Researcher: The target is a bacterial HPr-rel-A system PqqD family protein: MNDLLKTEITLTESGFLFDHTTGLTYSLNPTGRFIFRQLQDGKDAAGILKEIVDEFLVDEDTARKDLDDYFRQLKEMGLIDK

The starting binder is a nanobody, numbered sequentially along its chain: QVQLVESGGGLVQAGGSLRLSCTASGRTSILGKFAWFRQAPGKEREFLATVNWDDGSTYYMDSVKGRFTISRDKGKNTVYLQMDSLKPEDTAVYYCTAETRGRYSISYWGQGTQVTVSS

Modelled complex:
């Protein structure tokens, strides 16, 4: 389990994300799902950034800004610690 | 953190009407779009309608267009689904969703409200 993720979170193949601690349900869009799976695989932010650039053919600066925003959202939802 | 609570479901006769409400609480400023979905027993969830939180623009699936109306009240952080001319096939659990802004949007889901339309 990635140290950033809470252990009580389930992500389904269809993109549903369930926080067992709060009982709240979320869904992720396909690109957000791709990133979340990298977190589950234990990658850090730098590794995830590389995967985004390779997978989506997006420039690094754009990918970095978008990834920072995504992590901020996950933190605000209580799905990651930092 | 955002919570969505649906209400207004119930039992109604075919041809009748119901108004569903979905109230958002918490850090609602990050939300840009609301939608309604439904799921009948044994079926896949079905998207019905969406409203843009900022400009109020709407979109409807053909199956409900003309019968259902989605609207919002920014002052109450609430989205409505007015359902008219209800049919037995509208029987389902209705879910409110709210989508965050940005490229990697995240949608919050309510716990649902049951609508049962009797023939």
């Amino acid at each position: 389990m990635n140290d950033l993720l809470k252990t009580e979170i389930t992500l389904t193949e269809s993109g549903f994300l369930f926080d067992h601690t709060t009982g709240l349900t979320y869904s992720l869009n396909p690109t957000g799902r791709f990133i979340f799976r990298q977190l589950q695989d234990g990658k850090d932010a730098a590794g995830i950034l590389k995967e985004i650039v390779d997978e989506f053919l997006v420039d690094e600066d754009t990918a970095r800004k978008d990834l920072d925003d995504y992590f901020r959202q996950l933190k605000e939802m209580g799905l990651i610690d930092k | 953190q955002v919570q969505l609570v649906e209400s207004g479901g119930g039992l109604v006769q075919a041809g009748g009407s119901l108004r569903l409400s979905c109230t958002a609480s918490g850090r609602t400023s990050i939300l840009g779009k609301f939608a309604w979905f439904r799921q009948a027993p044994g079926k896949e969830r079905e998207f019905l309608a969406t409203v843009n939180w900022d400009d109020g623009s709407t979109y409807y699936m053909d199956s409900v267009k003309g019968r259902f109306t989605i609207s919002r009240d920014k002052g109450k952080n609430t989205v409505y689904l007015q359902m008219d001319s209800l049919k037995p096939e509208d029987t389902a659990v209705y879910y409110c969703t709210a989508e965050t802004r940005g490229r990697y949007s995240i949608s919050y889901w309510g716990q649902g409200t049951q609508v049962t339309v009797s023939s």

Where do they meet?

Modeller: The site spans target strands carrying F16 and L24 to S27, the loop at L28 and N29, and helical stretches at T31 to I35 and D66 to M77. The binder lays CDR3 across it, with backbone hydrogen bonds from S107 and framework W109 to target S27 and T25. All structures and binding effects here are computed, with nothing measured.

Researcher: In the binder's CDR3, Y104 rests against target T31, G32, I35, D66 and Y70, while S105 grazes target S27, L28 and N29. Suppose someone swaps in Y104L/S105D. Is that an upgrade?

Modeller: No, a predicted downgrade, with no reliable pose. Leucine may fit the ring's space poorly, or aspartate may bring an unwelcome charge.

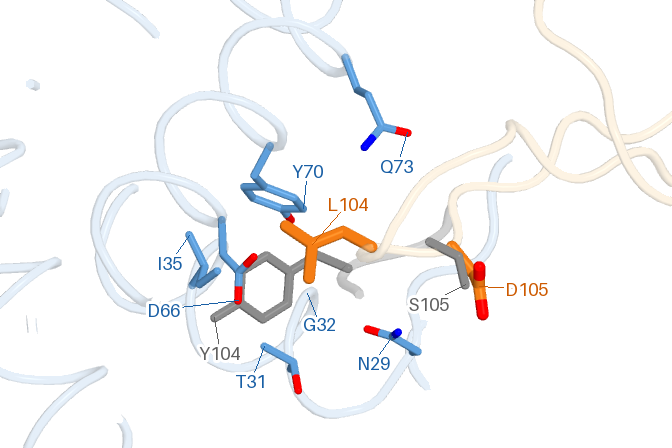
Y104L/S105D near target T31, I35 and Y70, with old side chains gray, new ones orange and target residues blue. These views use one predicted model apiece and draw its polar contacts as dashes; the text follows the consensus of the predictions, so the two can differ.

Researcher: Binder R103 forms a salt bridge with target D66 and a backbone hydrogen bond to target N29. Is R103H better, worse or the same?

Modeller: Worse, by prediction, and its placement is uncertain. Histidine is shorter and mostly uncharged, so it probably makes a poorer partner for the acidic D66.

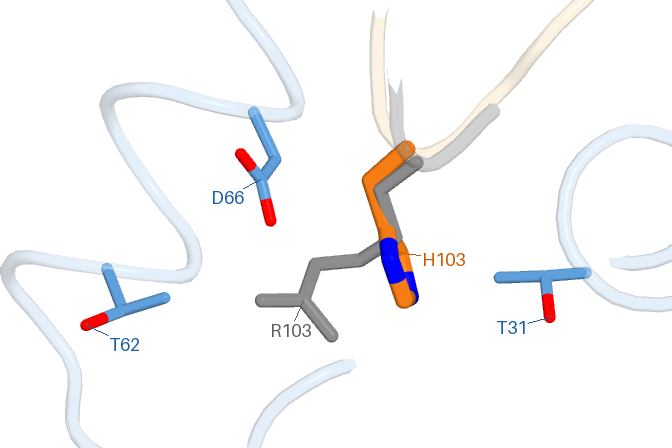
R103H beside target T31, T62 and D66.

Researcher: Binder R101 only brushes target D69 and Q73, and S105 is also in light contact. Would you expect R101K/S105A to help?

Modeller: No, predicted engagement seems unaffected. K101 stays peripheral, A105 gains a backbone hydrogen bond with target N29, and binder Q1 leaves target L24. Neither original side chain appears essential.

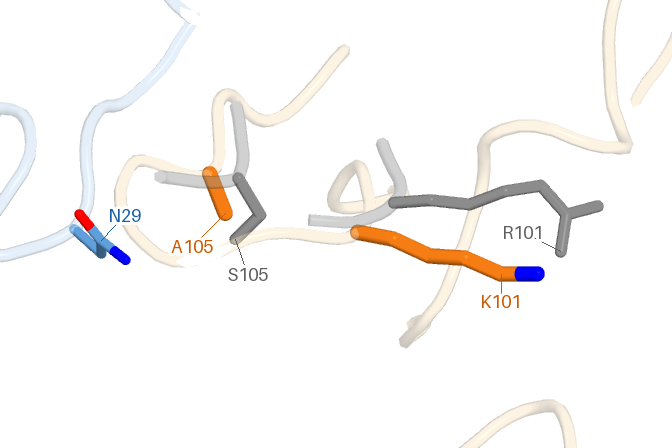
R101K/S105A, with target N29.

Researcher: Binder D55, in CDR2, has no lasting target contact, and S105 skims target S27 to N29. How would D55S/S105A change engagement?

Modeller: It leaves predicted engagement about unchanged, though the pose is too uncertain to interpret. The starting design remains the current lead.

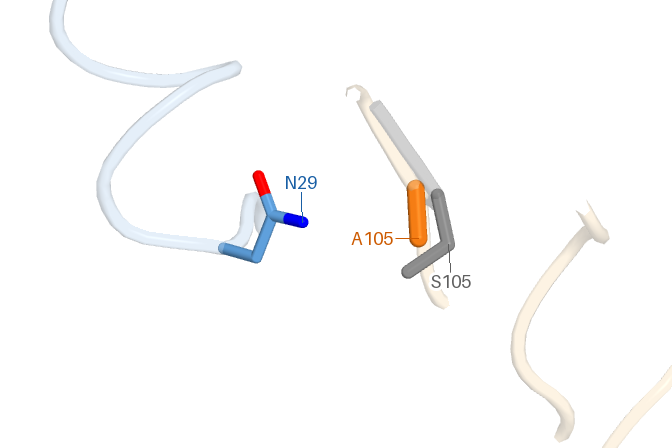
The S105A mutation beside target N29.

Researcher: R101Y/R103K replaces the binder arginine near target D69 and Q73 and the one paired with target D66. Does it disrupt association?

Modeller: No, association is predicted to improve, and this becomes the current lead. Y101 makes only light contact. K103 lies against D66 without the salt bridge, and its backbone hydrogen-bonds to target N29 and T31. Binder S105 gains a backbone bond with N29, while Q1 leaves target L24. The loop may sit better, but neither mutation can take sole credit.

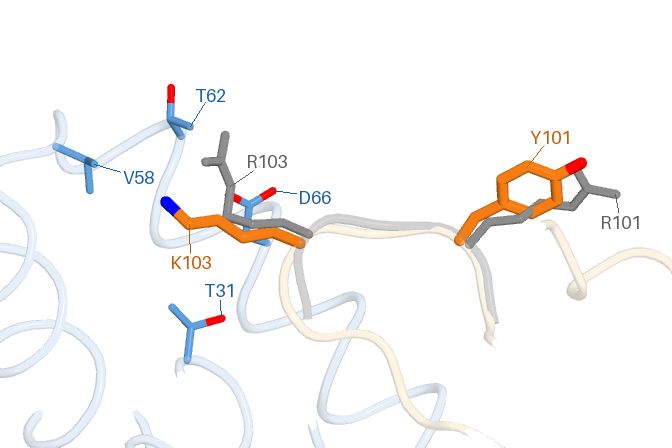
R101Y/R103K near target T31, T62 and D66.

Researcher: Binder Y104 covers the target patch around I35 and Y70, and I106 nestles among target Y26, L28, Y70, Q73, L74 and M77. Does Y104W/I106L improve binding?

Modeller: No, predicted binding is much worse, with no dependable pose. Both positions stay hydrophobic, so shape may be the problem: tryptophan is larger, and leucine branches farther from the backbone.

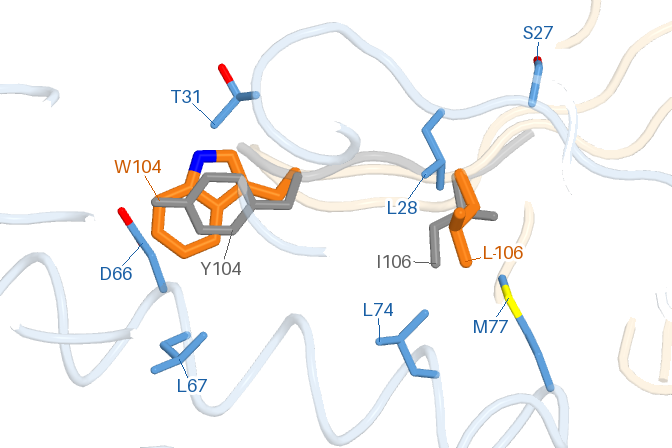
Y104W/I106L among target L28, T31, L74 and M77.

Researcher: Binder K103 leans on target D66, and Y104 on target I35 and Y70. Suppose we swap in K103H/Y104N. Is that an upgrade?

Modeller: No, a large predicted downgrade, without a clear pose. Histidine at 103 is already unfavorable alone in the starting design, and polar asparagine probably suits the partly greasy patch poorly.

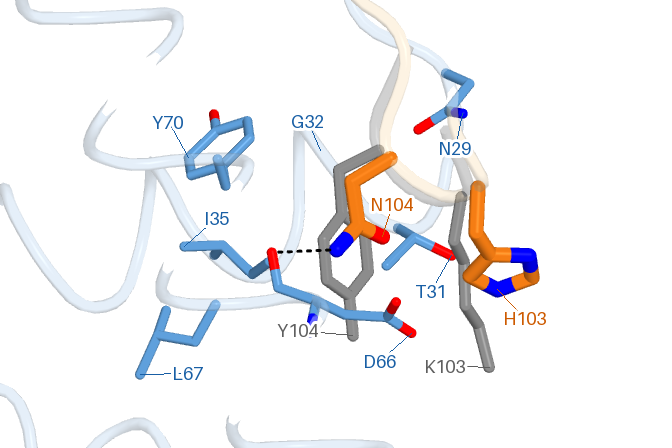
K103H/Y104N near target T31, I35, D66 and Y70.

Researcher: Binder I106 and Y108 both touch target Y26 and M77. Is I106F/Y108G better, worse or the same as the current lead?

Modeller: Far worse in the prediction, and no pose is convincing. Phenylalanine may crowd the space around 106, while glycine removes the side chain at 108 and may loosen the loop.

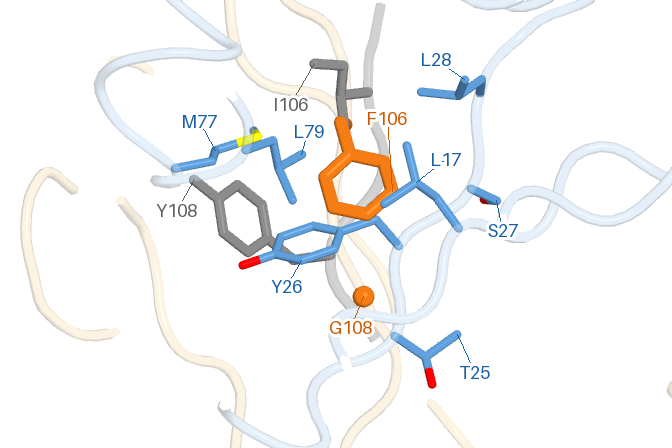
I106F/Y108G laid onto the earlier design's pose, near target Y26, L28 and M77.

Researcher: Binder K103 bonds through its backbone to target N29 and T31, and S107 does so to target S27. Would you expect K103P/S107D to help?

Modeller: No, it should greatly hinder engagement, and the modelled placement is unreliable. Proline restricts the backbone and aspartate puts a charge beside the paired strands, so either could be responsible.

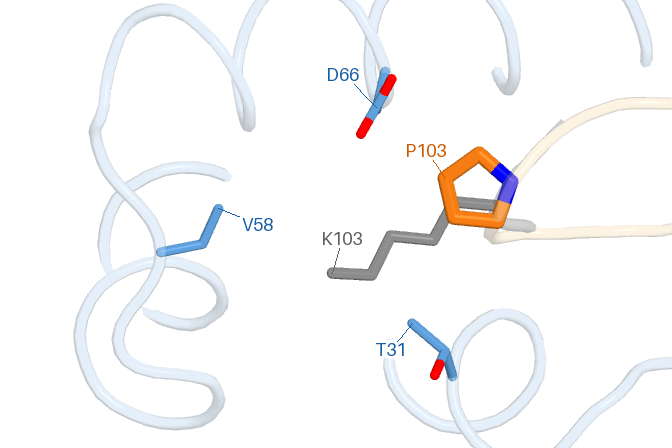
The K103P mutation near target T31, V58 and D66.

Researcher: Binder Y104 contacts the target helices, and S105 now hydrogen-bonds to target N29. How would Y104H/S105G change engagement?

Modeller: It sharply weakens predicted engagement, leaving the pose unresolved. Histidine offers a more polar ring, and glycine may make the loop too flexible.

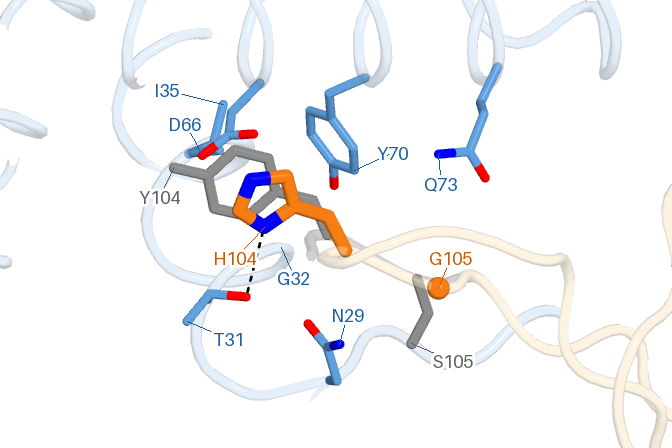
Y104H/S105G near target N29, I35 and Y70.

Researcher: Binder Y104 touches the acidic target D66 as well as I35 and Y70. Does Y104R alone disrupt association?

Modeller: Yes, association is predicted to suffer badly, with no trustworthy pose. Despite the nearby acid, this patch seems to favor a nonpolar surface over a long, charged side chain.

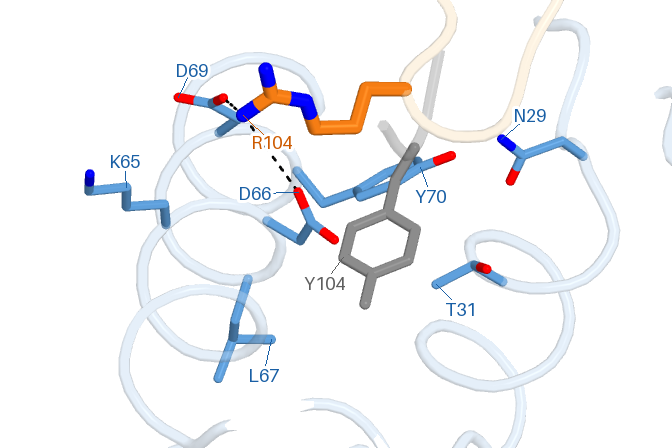
Y104R near target T31, D66, D69 and Y70.

Researcher: Binder S107 pairs backbone to backbone with target S27. Does S107L improve binding?

Modeller: No, it makes predicted binding much worse, and the pose is uncertain. Leucine can form the same backbone bonds, so its bulk or greasiness probably interferes with the close approach.

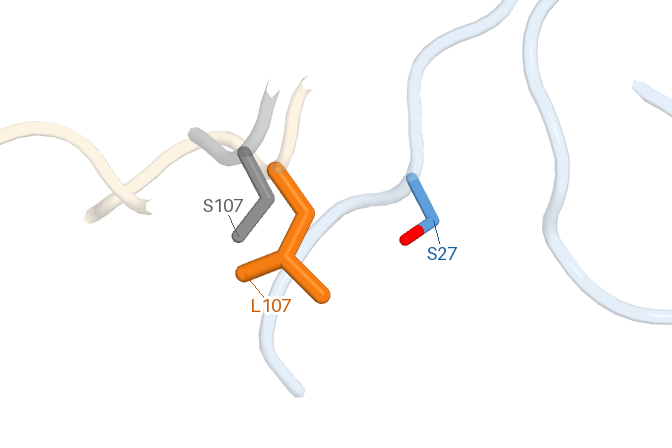
S107L beside target S27.

Researcher: Binder G102 just grazes target D69, and I106 sits among target L28, L74 and their neighbors. Suppose we try G102E/I106L. Is that an upgrade?

Modeller: No, a steep predicted downgrade, with no settled pose. Glutamate could repel D69 or hinder a bend that glycine allows. Leucine at 106 is again suspect, but not isolated.

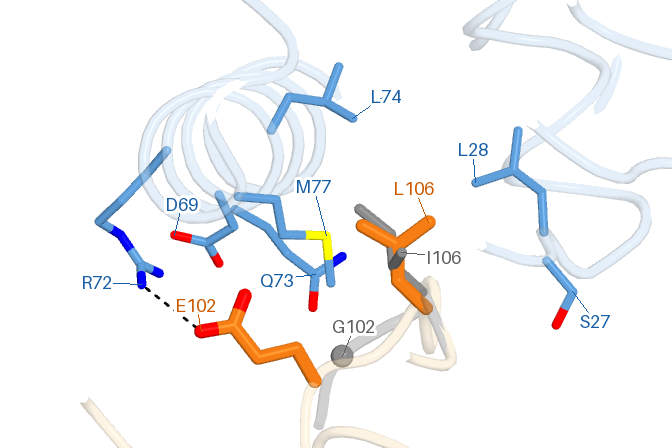
G102E/I106L near target L28, D69, Q73 and L74.

Researcher: Back at binder S107, opposite target S27, is S107D alone better, worse or the same?

Modeller: Much worse, as modelled, and again without a reliable placement. This mutation could account for the K103P/S107D result by itself. With both leucine and aspartate disfavored, the position probably needs something small and uncharged.

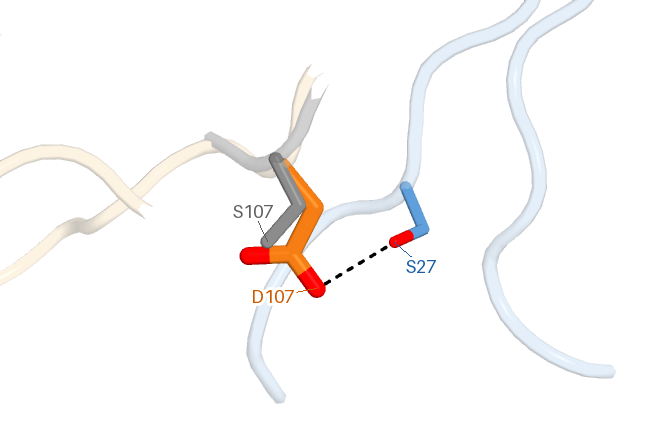
S107D beside target S27.

Researcher: Binder Y108 lies against target Y26 and M77. Would you expect Y108I to help?

Modeller: Yes, it is predicted to help greatly, and it joins the current lead. I108 keeps both partners. Binder Q1 and Q3 now reach target L24, and T100 settles against target Q73, though K103 loses its bond to target T31. Isoleucine is compact and favors an extended backbone, which may let this segment seat more closely.

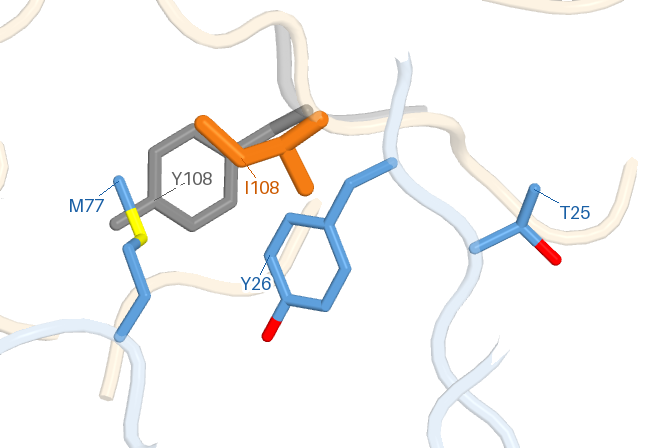
Y108I with target T25, Y26 and M77.

Researcher: Binder R27, in CDR1, forms a salt bridge with target E76, and Y104 still meets target T31, G32, I35, D66 and Y70. How would R27N/Y104P change engagement?

Modeller: It strengthens predicted engagement, so both mutations are carried forward. N27 hydrogen-bonds to E76. P104 keeps the tyrosine's partners except D66 and adds a backbone bond to target Q73. Binder K103 trades its backbone bond with target N29 for one with D69, and T100 and Y101 lose some contact with Q73. Proline may stiffen the loop while supplying a nonpolar ring, but its effect cannot be separated from that of R27N.

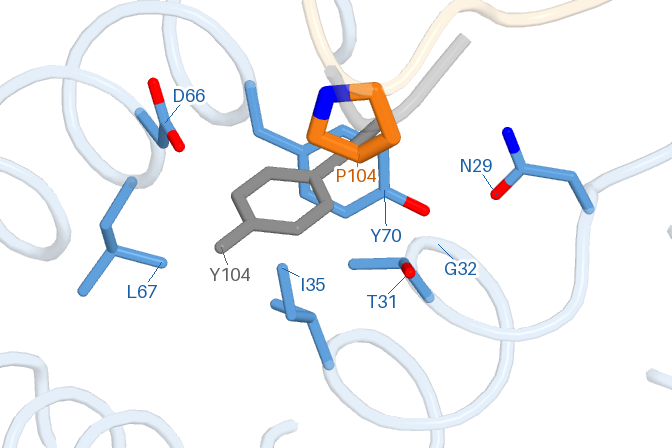
The Y104P mutation among target T31, G32, I35 and Y70.

Researcher: Binder I30, in CDR1, brushes target E76 and M77, while I106 contacts target Y26, L28, Y70, Q73 and L74. Does I30T/I106F disrupt association?

Modeller: Yes, severely in the prediction, with no credible pose. Phenylalanine appears in a second unfavorable variant, which suggests crowding, although the more polar T30 may contribute.

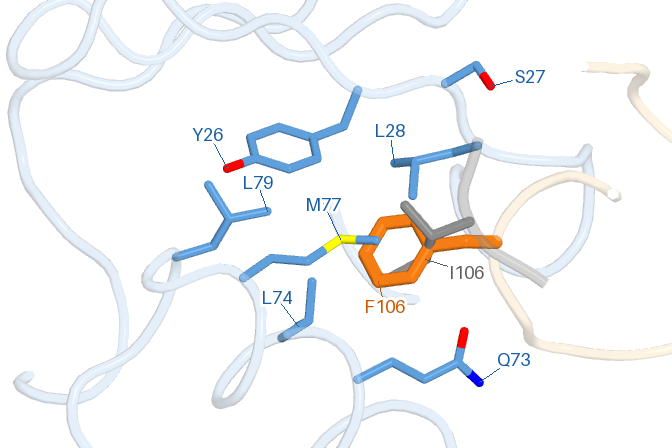
The I106F mutation among target Y26, L28, L74 and M77.

Researcher: Binder Y101 now has no persistent target contact, and K103 touches target D66 and D69. Does Y101R/K103R improve binding?

Modeller: No, it is predicted to be roughly neutral, so the current lead stays. R101 finds no steady partner, while R103 restores the D66 salt bridge and keeps the backbone bond to D69. The contacts don't explain why this pair of positions matters earlier but not here.

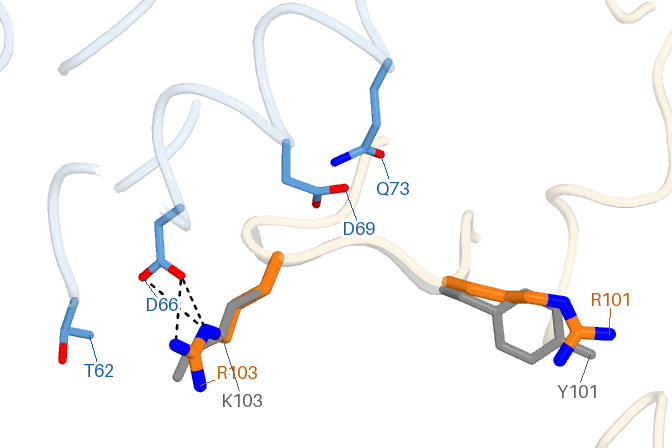
Y101R/K103R near target D66, D69 and Q73.

Researcher: Binder T100 hydrogen-bonds to target Q73, and I108 rests on target Y26 and M77. Suppose someone swaps in T100Y/I108H. Is that an upgrade?

Modeller: No, a large predicted downgrade, with the placement in doubt. Tyrosine may be too bulky to keep the Q73 bond, and histidine may be too polar for the patch under 108.

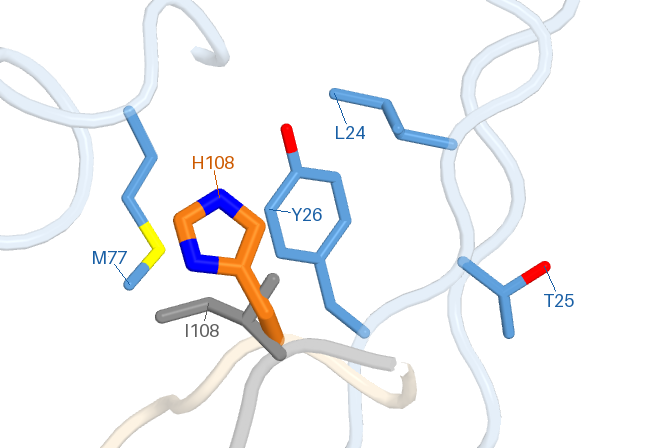
The I108H mutation near target L24, Y26 and M77.

Researcher: Which design comes out best overall?

Modeller: The one carrying R27N/R101Y/R103K/Y104P/Y108I, which has a confidently modelled interface and far better predicted binding than the start. Its sequence is: QVQLVESGGGLVQAGGSLRLSCTASGNTSILGKFAWFRQAPGKEREFLATVNWDDGSTYYMDSVKGRFTISRDKGKNTVYLQMDSLKPEDTAVYYCTAETYGKPSISIWGQGTQVTVSS

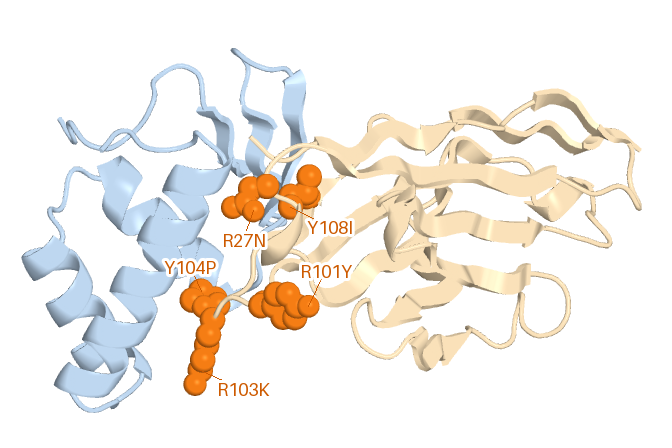
The final complex, with the target pale blue, the binder pale orange and side chains that differ from the start as orange spheres.

Researcher: What does this target want from a binder?

Modeller: The predictions favor a CDR3 that pairs with the target's strand and sets compact nonpolar side chains against the neighboring surface. Binder S107 and W109 supply the pairing, with W109 also covering target F16 and Y26. Isoleucine suits 106, among target Y26, L28, Y70 and L74, and 108, against Y26 and M77. Y108I is the clearest single gain.

At binder 104, they favor proline, seen only alongside N27, or else tyrosine, against target I35 and Y70. Lysine or arginine suits 103 beside target D66. Hydrogen bonds from binder N27 to target E76 and T100 to target Q73 complete the interface, and neither original salt bridge appears essential. Binder 101 is tolerant, and 105 seems to accept serine or alanine.

The predictions argue against histidine at binder 103, arginine at 104, and bulk or negative charge at 107. With less certainty, because they appear only in paired mutations, they also disfavor the other replacements tried at 104, leucine or phenylalanine at 106, and glycine or histidine at 108.